The nanobody covers a mostly helical surface on a toxin from an unclassified Sphingomonas, where charged side chains are interspersed with aliphatic and aromatic ones. All structures and outcomes here are computed predictions, and none has been measured in an assay.

Target: MSLELKFAKRAEDDLQQIWRYSAIEWGVEQADAYITGMRARCMLLCDNPALGPERFYGRRALRRWPAGSHILYYRIEGRRVRVVRILHSAMDPRRHLS

Starting nanobody: QVQLVESGGGLVQSGDSLRLSCTASGRDFSSYAMGWYRQAPGKRRELVADISSTGSTVYADSVKGRFTISRDNTKDTVYLQMNSLKPEDTAVYYCNARRLALLLDYWGKGTQVTVSS

A model of the two together, with the target as the first chain:
């Protein structure tokens, strides 16, 4: 059984910002394709939630998994995968996960 | 369901200004990112300006300094102020409302802007 996919409000904002940057830099078609690929990675995690190794960021325990040039930060909440942040792979997660 | 209605297009001369409006019907306007796109004949639709649900903006390089996107969540309306118009700005302008996390993507029918030299 696949788990339900949910995005935290901040992750929704991350997704929009990623799309906006991509659309300006490479055009709407490429931005849409990038987001589609990212959602496919989220669906993979819904099928296999424990794929991402768990890490601690302060007192927060989050799993992480790559999606293109970004990292999905998520947790398993019962029968759902909740994506809490989506950060570029070059970013320091300790400064951006609070 | 969201419906979007653009207005304010028209025929103007080079150097003139126009203000486009897009009024949304439906729920939760304040949760949507809103955008203006344009499509000239023979060209692909391009992003002109985008304003997030929190009010941050981004612009295509070709319109920076001339165009301003803004939103009024009390009127469920997004605006595009277009100053110093050039013939190259001639296009059909489309309003878009988007929530990518929910796969929600709505488009207006468009409004024609024609800039004569």
């Amino acid at each position: 059984m696949s788990l339900e996919l949910k995005f935290a409000k901040r992750a929704e904002d991350d997704l929009q910002q990623i799309w906006r940057y991509s659309a300006i830099e490479w055009g709407v078609e490429q931005a849409d394709a990038y987001i589609t690929g990212m959602r496919a990675r989220c669906m993979l995690l819904c099928d296999n939630p424990a794929l991402g190794p768990e890490r601690f960021y302060g007192r927060r325990a989050l799993r992480r998994w790559p999606a293109g040039s970004h990292i999905l930060y998520y947790r398993i909440e019962g029968r759902r995968v909740r994506v809490v942040r989506i950060l570029h792979s070059a970013m320091d997660p300790r400064r951006h996960l609070s | 369901q969201v419906q979007l209605v653009e207005s304010g297009g028209g025929l103007v001369q080079s150097g003139d200004s126009l203000r486009l409006s897009c009024t949304a019907s439906g729920r939760d306007f304040s949760s949507y990112a809103m955008g203006w796109y344009r499509q000239a004949p023979g060209k692909r639709r391009e992003l002109v300006a985008d304003i997030s649900s929190t009010g941050s903006t981004v612009y295509a390089d070709s319109v920076k300094g001339r165009f301003t996107i803004s939103r009024d969540n009390t009127k469920d309306t997004v605006y595009l102020q277009m100053n110093s118009l050039k013939p190259e700005d001639t296009a059909v302008y489309y309003c878009n409302a988007r929530r990518l996390a929910l796969l929600l993507d709505y488009w207006g029918k468009g409004t024609q802007v024609t800039v004569s030299s």

Residues are numbered sequentially along each chain, not by an antibody scheme. Every mutation is in the binder, and the starting nanobody is the first lead.

## Ser31, Val58 and Ala101

With Ser31 to Asp, Val58 to Phe and Ala101 to Ser, the complex is predicted to be tighter than at the start. In CDR1, Asp31 gains a salt bridge to the target's Lys9. In CDR2, Phe58 lays a larger surface against the target's Arg20 and Ile24. In CDR3, Ser101 keeps alanine's contacts with the target's Phe7 and Arg39 and adds hydrogen bonds to Glu12. Any of these could contribute, and all three carry forward in the current lead.

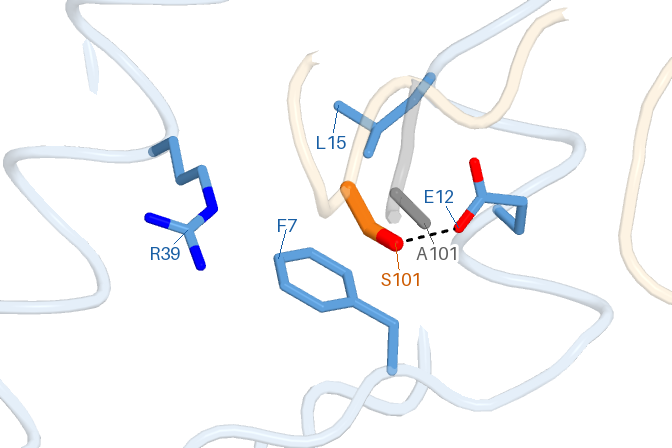
Ala101 to Ser beside the target's Phe7, Glu12, Leu15 and Arg39, with the old side chain gray, the new one orange and the target's residues blue. Each close-up shows one of several predicted models, with close polar atoms joined by dashes; the description keeps to bonds found in a majority of the models.

## Ser30 and Leu100

Ser30 to Val with Leu100 to Glu sharply reduces predicted engagement relative to the current lead. CDR3's Leu100 nestles among the target's Leu15, Gln16, Trp19 and Ile35. Glutamate keeps only Leu15 and Trp19 and brings a negative charge near the target's Asp32, probably a poor fit for this greasy pocket. Val30 also loses a backbone hydrogen bond to the target's Lys9.

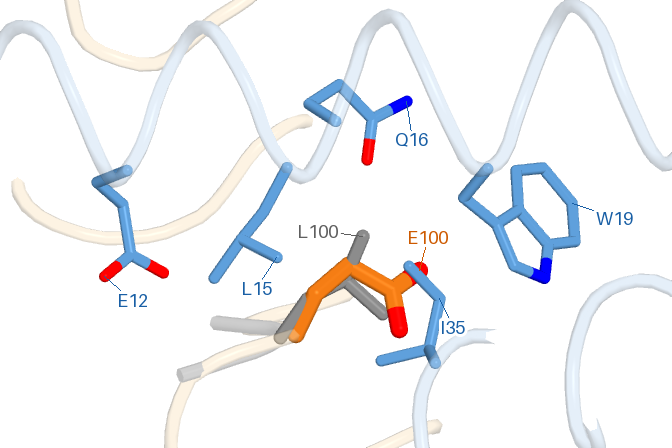
Leu100 to Glu among the target's Glu12, Leu15, Gln16, Trp19 and Ile35.

## Asp31, Phe58 and Leu103

I would sum up the prediction for Asp31 to Ser, Phe58 to Val and Leu103 to Tyr as much worse. Ser31 gives up the salt bridge to the target's Lys9, and Val58, though still touching Arg20 and Ile24, offers less surface. In CDR3, Tyr103 adds a hydrogen bond to the target's Thr36, apparently too little to compensate.

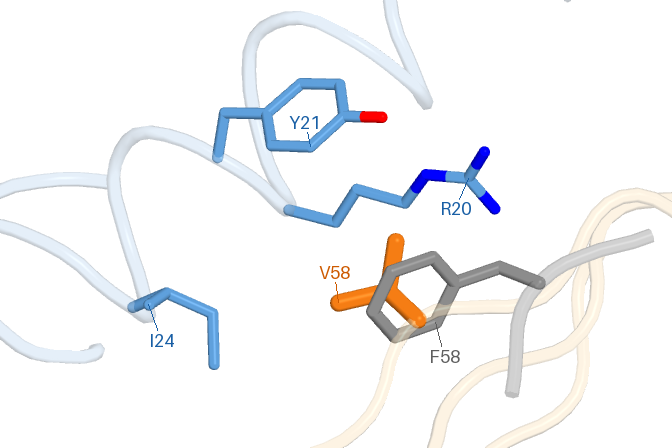
Phe58 to Val beside the target's Arg20, Tyr21 and Ile24.

## Ser30, Thr54 and Leu103

The mutant bearing Ser30 to Ala, Thr54 to Tyr and Leu103 to Tyr is predicted to bind far more loosely than the current lead. Ala30 loses the backbone bond to the target's Lys9, and CDR2's Tyr54 loses threonine's hydrogen bond to the target's Asp13. Those losses may outweigh a new bond from Tyr103 to the target's Arg39.

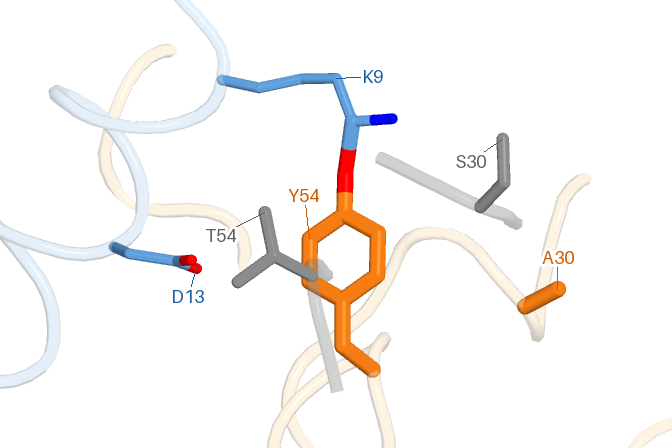
Thr54 to Tyr and Ser30 to Ala near the target's Lys9 and Asp13.

## Met34 and Phe58

Met34 to Leu with Phe58 to Asn reduces modelled engagement. Neither side chain at binder position 34 makes a steady contact, though an effect on the fold remains possible. The small, polar Asn58 keeps the target's Arg20 but lets go of Ile24, suggesting that this spot prefers a hydrophobic partner.

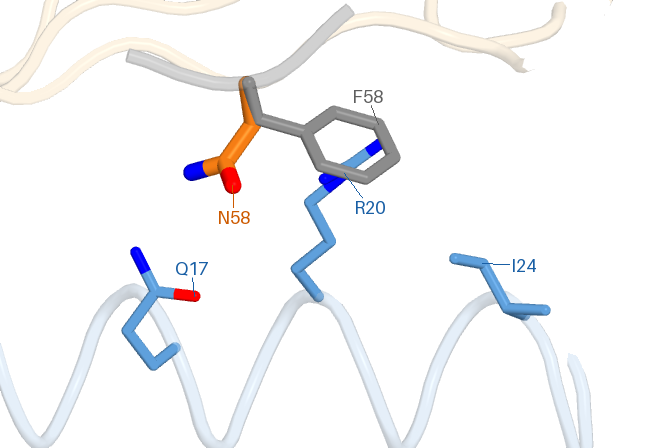
Phe58 to Asn beside the target's Gln17, Arg20 and Ile24.

## Asp31, Thr54 and Leu103

In a word, the prediction for Asp31 to Asn, Thr54 to Gly and Leu103 to Asn is worse. The salt bridge to the target's Lys9 becomes a neutral hydrogen bond, Gly54 holds the target's Asp13 only through its backbone, and Asn103 merely grazes Arg39. Each change thins an existing contact, so the cost may be shared.

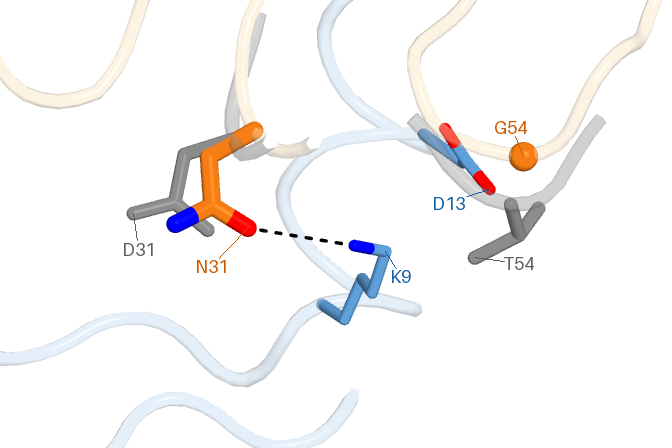
Thr54 to Gly and Asp31 to Asn near the target's Lys9 and Asp13.

## Asp50, Phe58 and Leu103

Asp50 to Glu, Phe58 to Ile and Leu103 to Asn give a much looser predicted complex. CDR2's Glu50 preserves the bonds to the target's Gln16 and Arg20, and Asn103 still meets Arg39. However, Ile58 misses the target's Ile24, and the CDR3 backbone loses its bonds to Glu12. Hydrophobicity alone may not suffice at position 58.

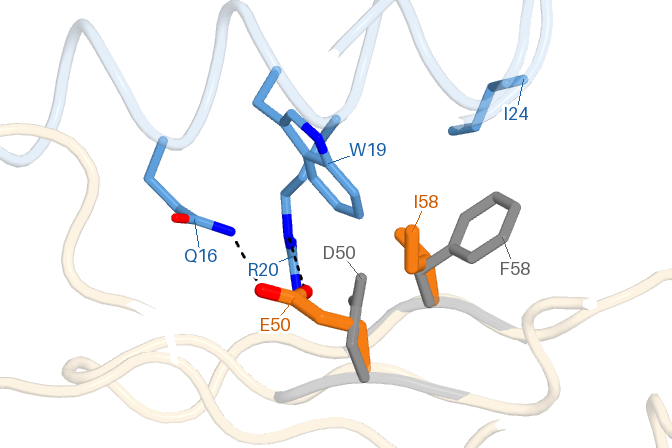
Asp50 to Glu and Phe58 to Ile near the target's Gln16, Trp19, Arg20 and Ile24, with the old binder laid onto the new pose.

## Asp31, Phe58 and Leu103 again

Predicted engagement falls with Asp31 to His, Phe58 to Trp and Leu103 to Tyr. Trp58 and Tyr103 keep their predecessors' partners without finding new ones. The clearest loss is at His31, which gives up the salt bridge to the target's Lys9 and only brushes Glu12.

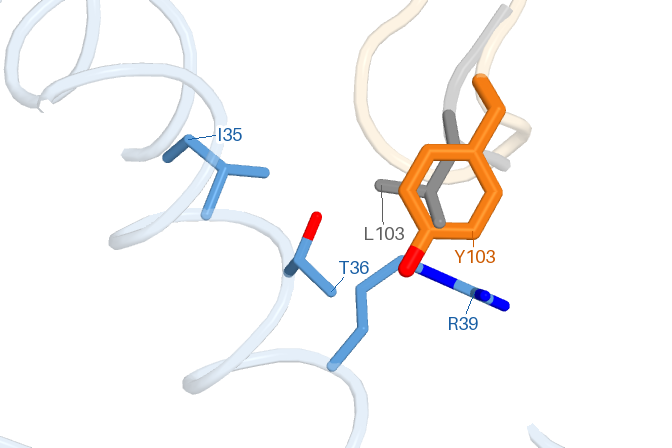
Leu103 to Tyr beside the target's Ile35, Thr36 and Arg39.

## Thr54 and Arg98

My summary of the prediction for Thr54 to His with Arg98 to Phe is far worse. His54 stays against the target's Lys9 but loses Asp13. In CDR3, Arg98 lies against the target's Trp19, a natural pairing of cation and aromatic ring, whereas Phe98 meets Gln16 instead. The binder's Asp31 salt bridge also goes, so the disturbance seems to spread.

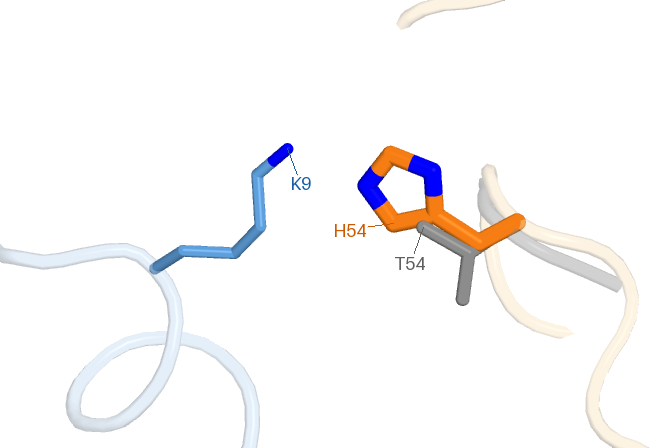
Thr54 to His beside the target's Lys9, with the old binder laid onto the new pose.

## Ser52, Ser101 and Leu102

The complex with Ser52 to Ile, Ser101 to Val and Leu102 to Trp is predicted to be far looser. Two hydroxyls disappear: CDR2's Ile52 cannot hydrogen-bond to the target's Asp13, and Val101 loses the bonds to Glu12. Trp102 leans more fully on the target's Arg39, but added bulk seems a poor substitute for those polar contacts.

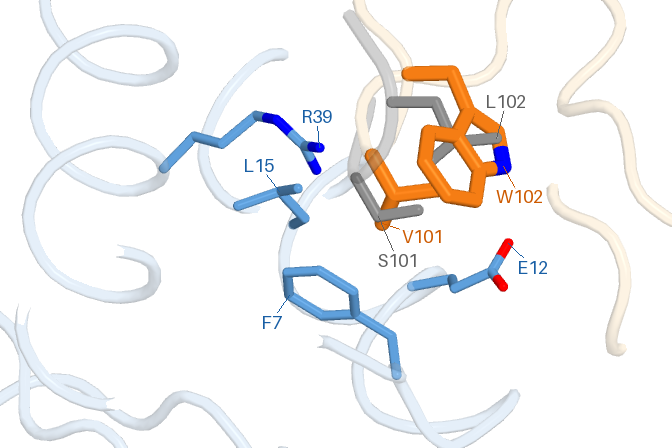
Ser101 to Val and Leu102 to Trp near the target's Phe7, Glu12, Leu15 and Arg39.

## Ala33 and Ser101

Ala33 to Ser with Ser101 to Ala lowers predicted engagement. CDR1's Ser33 turns a nonpolar contact with the target's Gln16 into a hydrogen bond. Ala101 loses its bonds to the target's Glu12, as does the neighbouring Leu100 backbone, which suggests that the serine helps seat this loop.

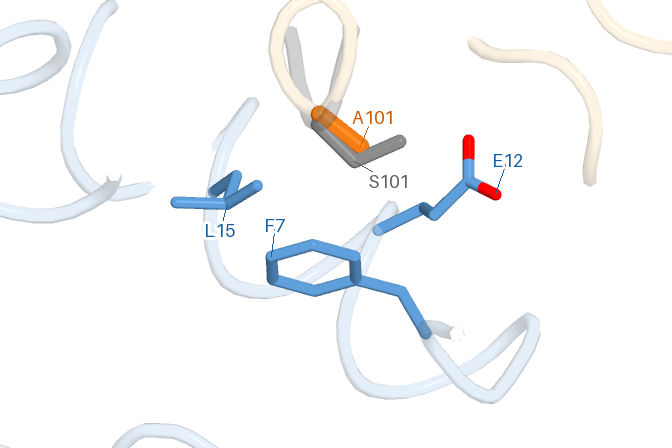
Ser101 to Ala beside the target's Phe7, Glu12 and Leu15.

## Asp50, Leu100 and Leu103

For Asp50 to Gln, Leu100 to Phe and Leu103 to Tyr, the one-word prediction is worse. Phe100 and Tyr103 retain the leucines' contacts. Neutral Gln50, though, rests against the target's Trp19 and abandons both the Arg20 salt bridge and the Gln16 hydrogen bond, making the lost charge a plausible cause.

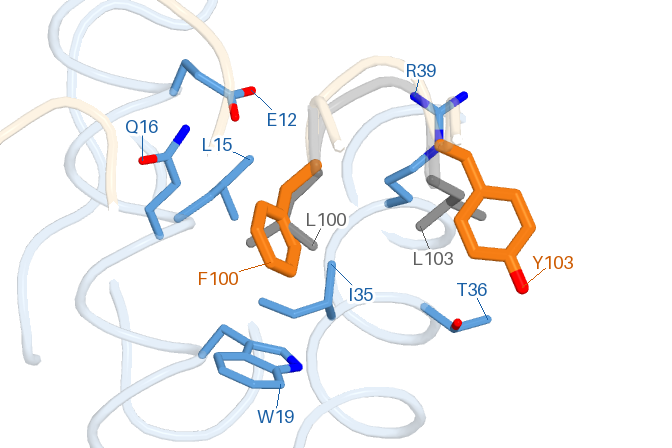
Leu100 to Phe and Leu103 to Tyr among the target's Glu12, Leu15, Gln16, Trp19, Ile35, Thr36 and Arg39.

## Asp50, Arg98 and Arg99

Asp50 to Gly, Arg98 to Ser and Arg99 to Tyr leave the predicted complex far looser. The mutant cannot be placed reliably, so its contacts are unknown. It lacks the side chains that held the target's Arg20 and Trp19, which may explain this. Arg99 was making only a glancing contact with the target's Glu12.

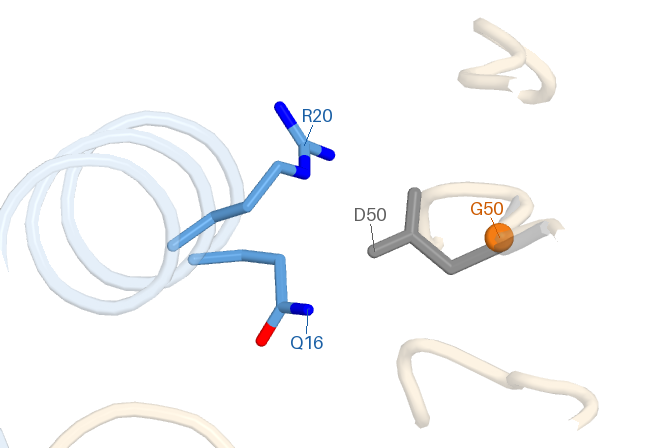
Asp50 to Gly near the target's Gln16 and Arg20, with the mutant laid onto the earlier design's pose.

## Ser52 and Leu103

With Ser52 to Arg and Leu103 to Phe, predicted engagement is comparable to the current lead's. Arg52 upgrades a hydrogen bond with the target's Asp13 to a salt bridge, and Phe103 reaches Phe7 and Ile35 as well as Arg39. But the binder shifts, losing contacts that include the Asp31 salt bridge. Gains and losses seem to cancel, and neither mutation is kept.

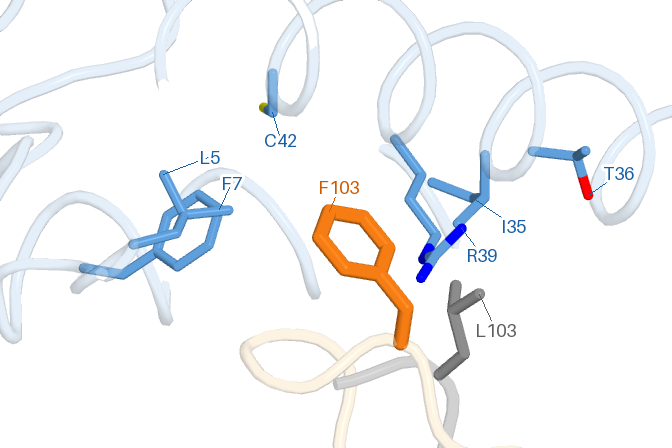
Leu103 to Phe among the target's Leu5, Phe7, Ile35, Thr36, Arg39 and Cys42.

## Ser56 and Asp105

If I had to sum up the prediction for Ser56 to Asn with Asp105 to His, it would be better. CDR2 position 56 has no steady contact either way. In CDR3, Asp105 had none, but histidine lies against the target's Trp19 and hydrogen-bonds to Asp32, where aspartate would face a like charge. This probably drives the gain, although the binder's bonds from Asp31 to Lys9, Asp50 to Gln16 and Ser52 to Asp13 lapse. Both mutations join the current lead.

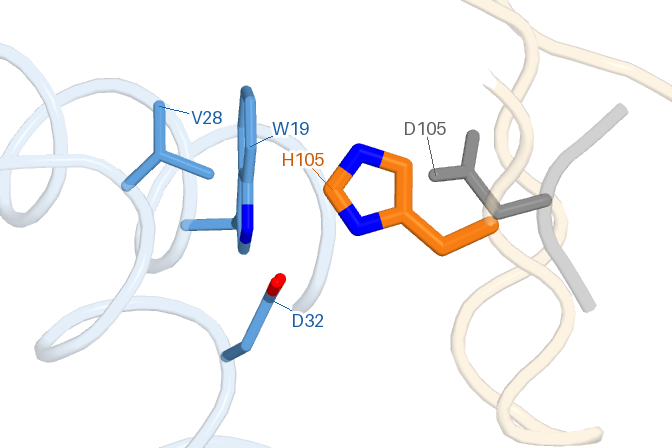
Asp105 to His beside the target's Trp19, Val28 and Asp32.

## Thr54, Ser101 and His105

Thr54 to Lys, Ser101 to Asn and His105 to Tyr give a complex predicted to be much looser than with the current lead. Lys54 puts a positive charge beside the target's Lys9, and Asn101 loses the bonds to Glu12. Tyr105 leaves the target's Trp19 and only skims Asp32. All three look unfavorable.

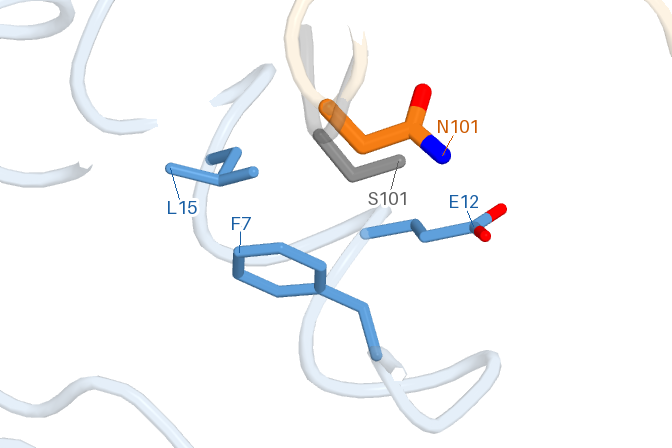
Ser101 to Asn beside the target's Phe7, Glu12 and Leu15.

## Phe58 and Leu100

Phe58 to Leu with Leu100 to His greatly reduces predicted engagement. Leu58 keeps the target's Ile24 but not Arg20, and the more polar His100 loses Ile35. The binder shifts and its framework Tyr37 leaves the target's Trp19, probably because two hydrophobic anchors weaken together.

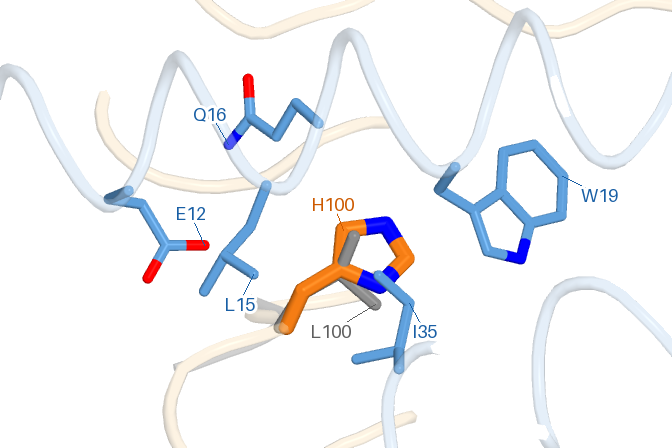
Leu100 to His among the target's Glu12, Leu15, Gln16, Trp19 and Ile35.

## What this target wants

The best design carries Ser31 to Asp, Ser56 to Asn, Val58 to Phe, Ala101 to Ser and Asp105 to His. It is predicted to bind far better than the start, with a confidently modelled interface.

Final nanobody: QVQLVESGGGLVQSGDSLRLSCTASGRDFSDYAMGWYRQAPGKRRELVADISSTGNTFYADSVKGRFTISRDNTKDTVYLQMNSLKPEDTAVYYCNARRLSLLLHYWGKGTQVTVSS

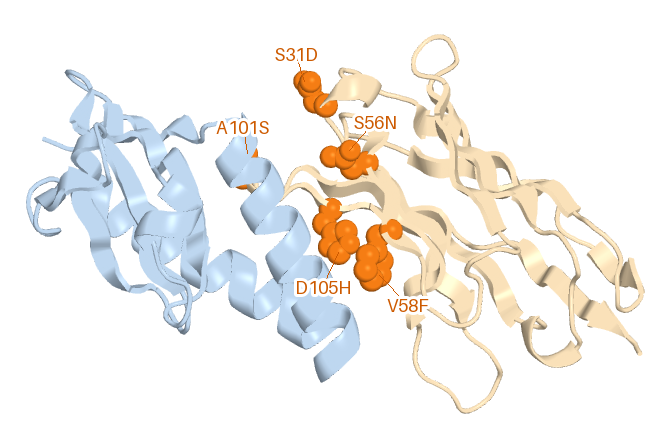
The whole final complex, with the target pale blue, the binder pale orange and side chains that differ from the start as orange spheres.

Because every mutant combines changes, these preferences are inferences. The predictions favor surrounding the target's Trp19 with the binder's Tyr37, Arg98, Leu100 and His105. Position 100 suits a hydrophobic side chain that also reaches the target's Leu15 and Ile35, and position 105 a ring that can bond to Asp32. The target's Arg20 calls for an acid at binder position 50 and phenylalanine at 58, which also covers Ile24, as does framework Leu47. Serine at 101 supplies a small hydroxyl for the target's Glu12, and leucine at 103 covers Ile35 and Arg39. The binder's contacts with Lys9 and Asp13 seem more negotiable, since the best design does without most of them.

The predictions disfavor charged or polar residues at binder position 100, smaller side chains at 58, loss of the acid at 50 or the serine at 101, and a positive charge beside the target's Lys9. Extra bulk is no reliable help either: every mutant with tyrosine at 103 is predicted to bind less well than its parent.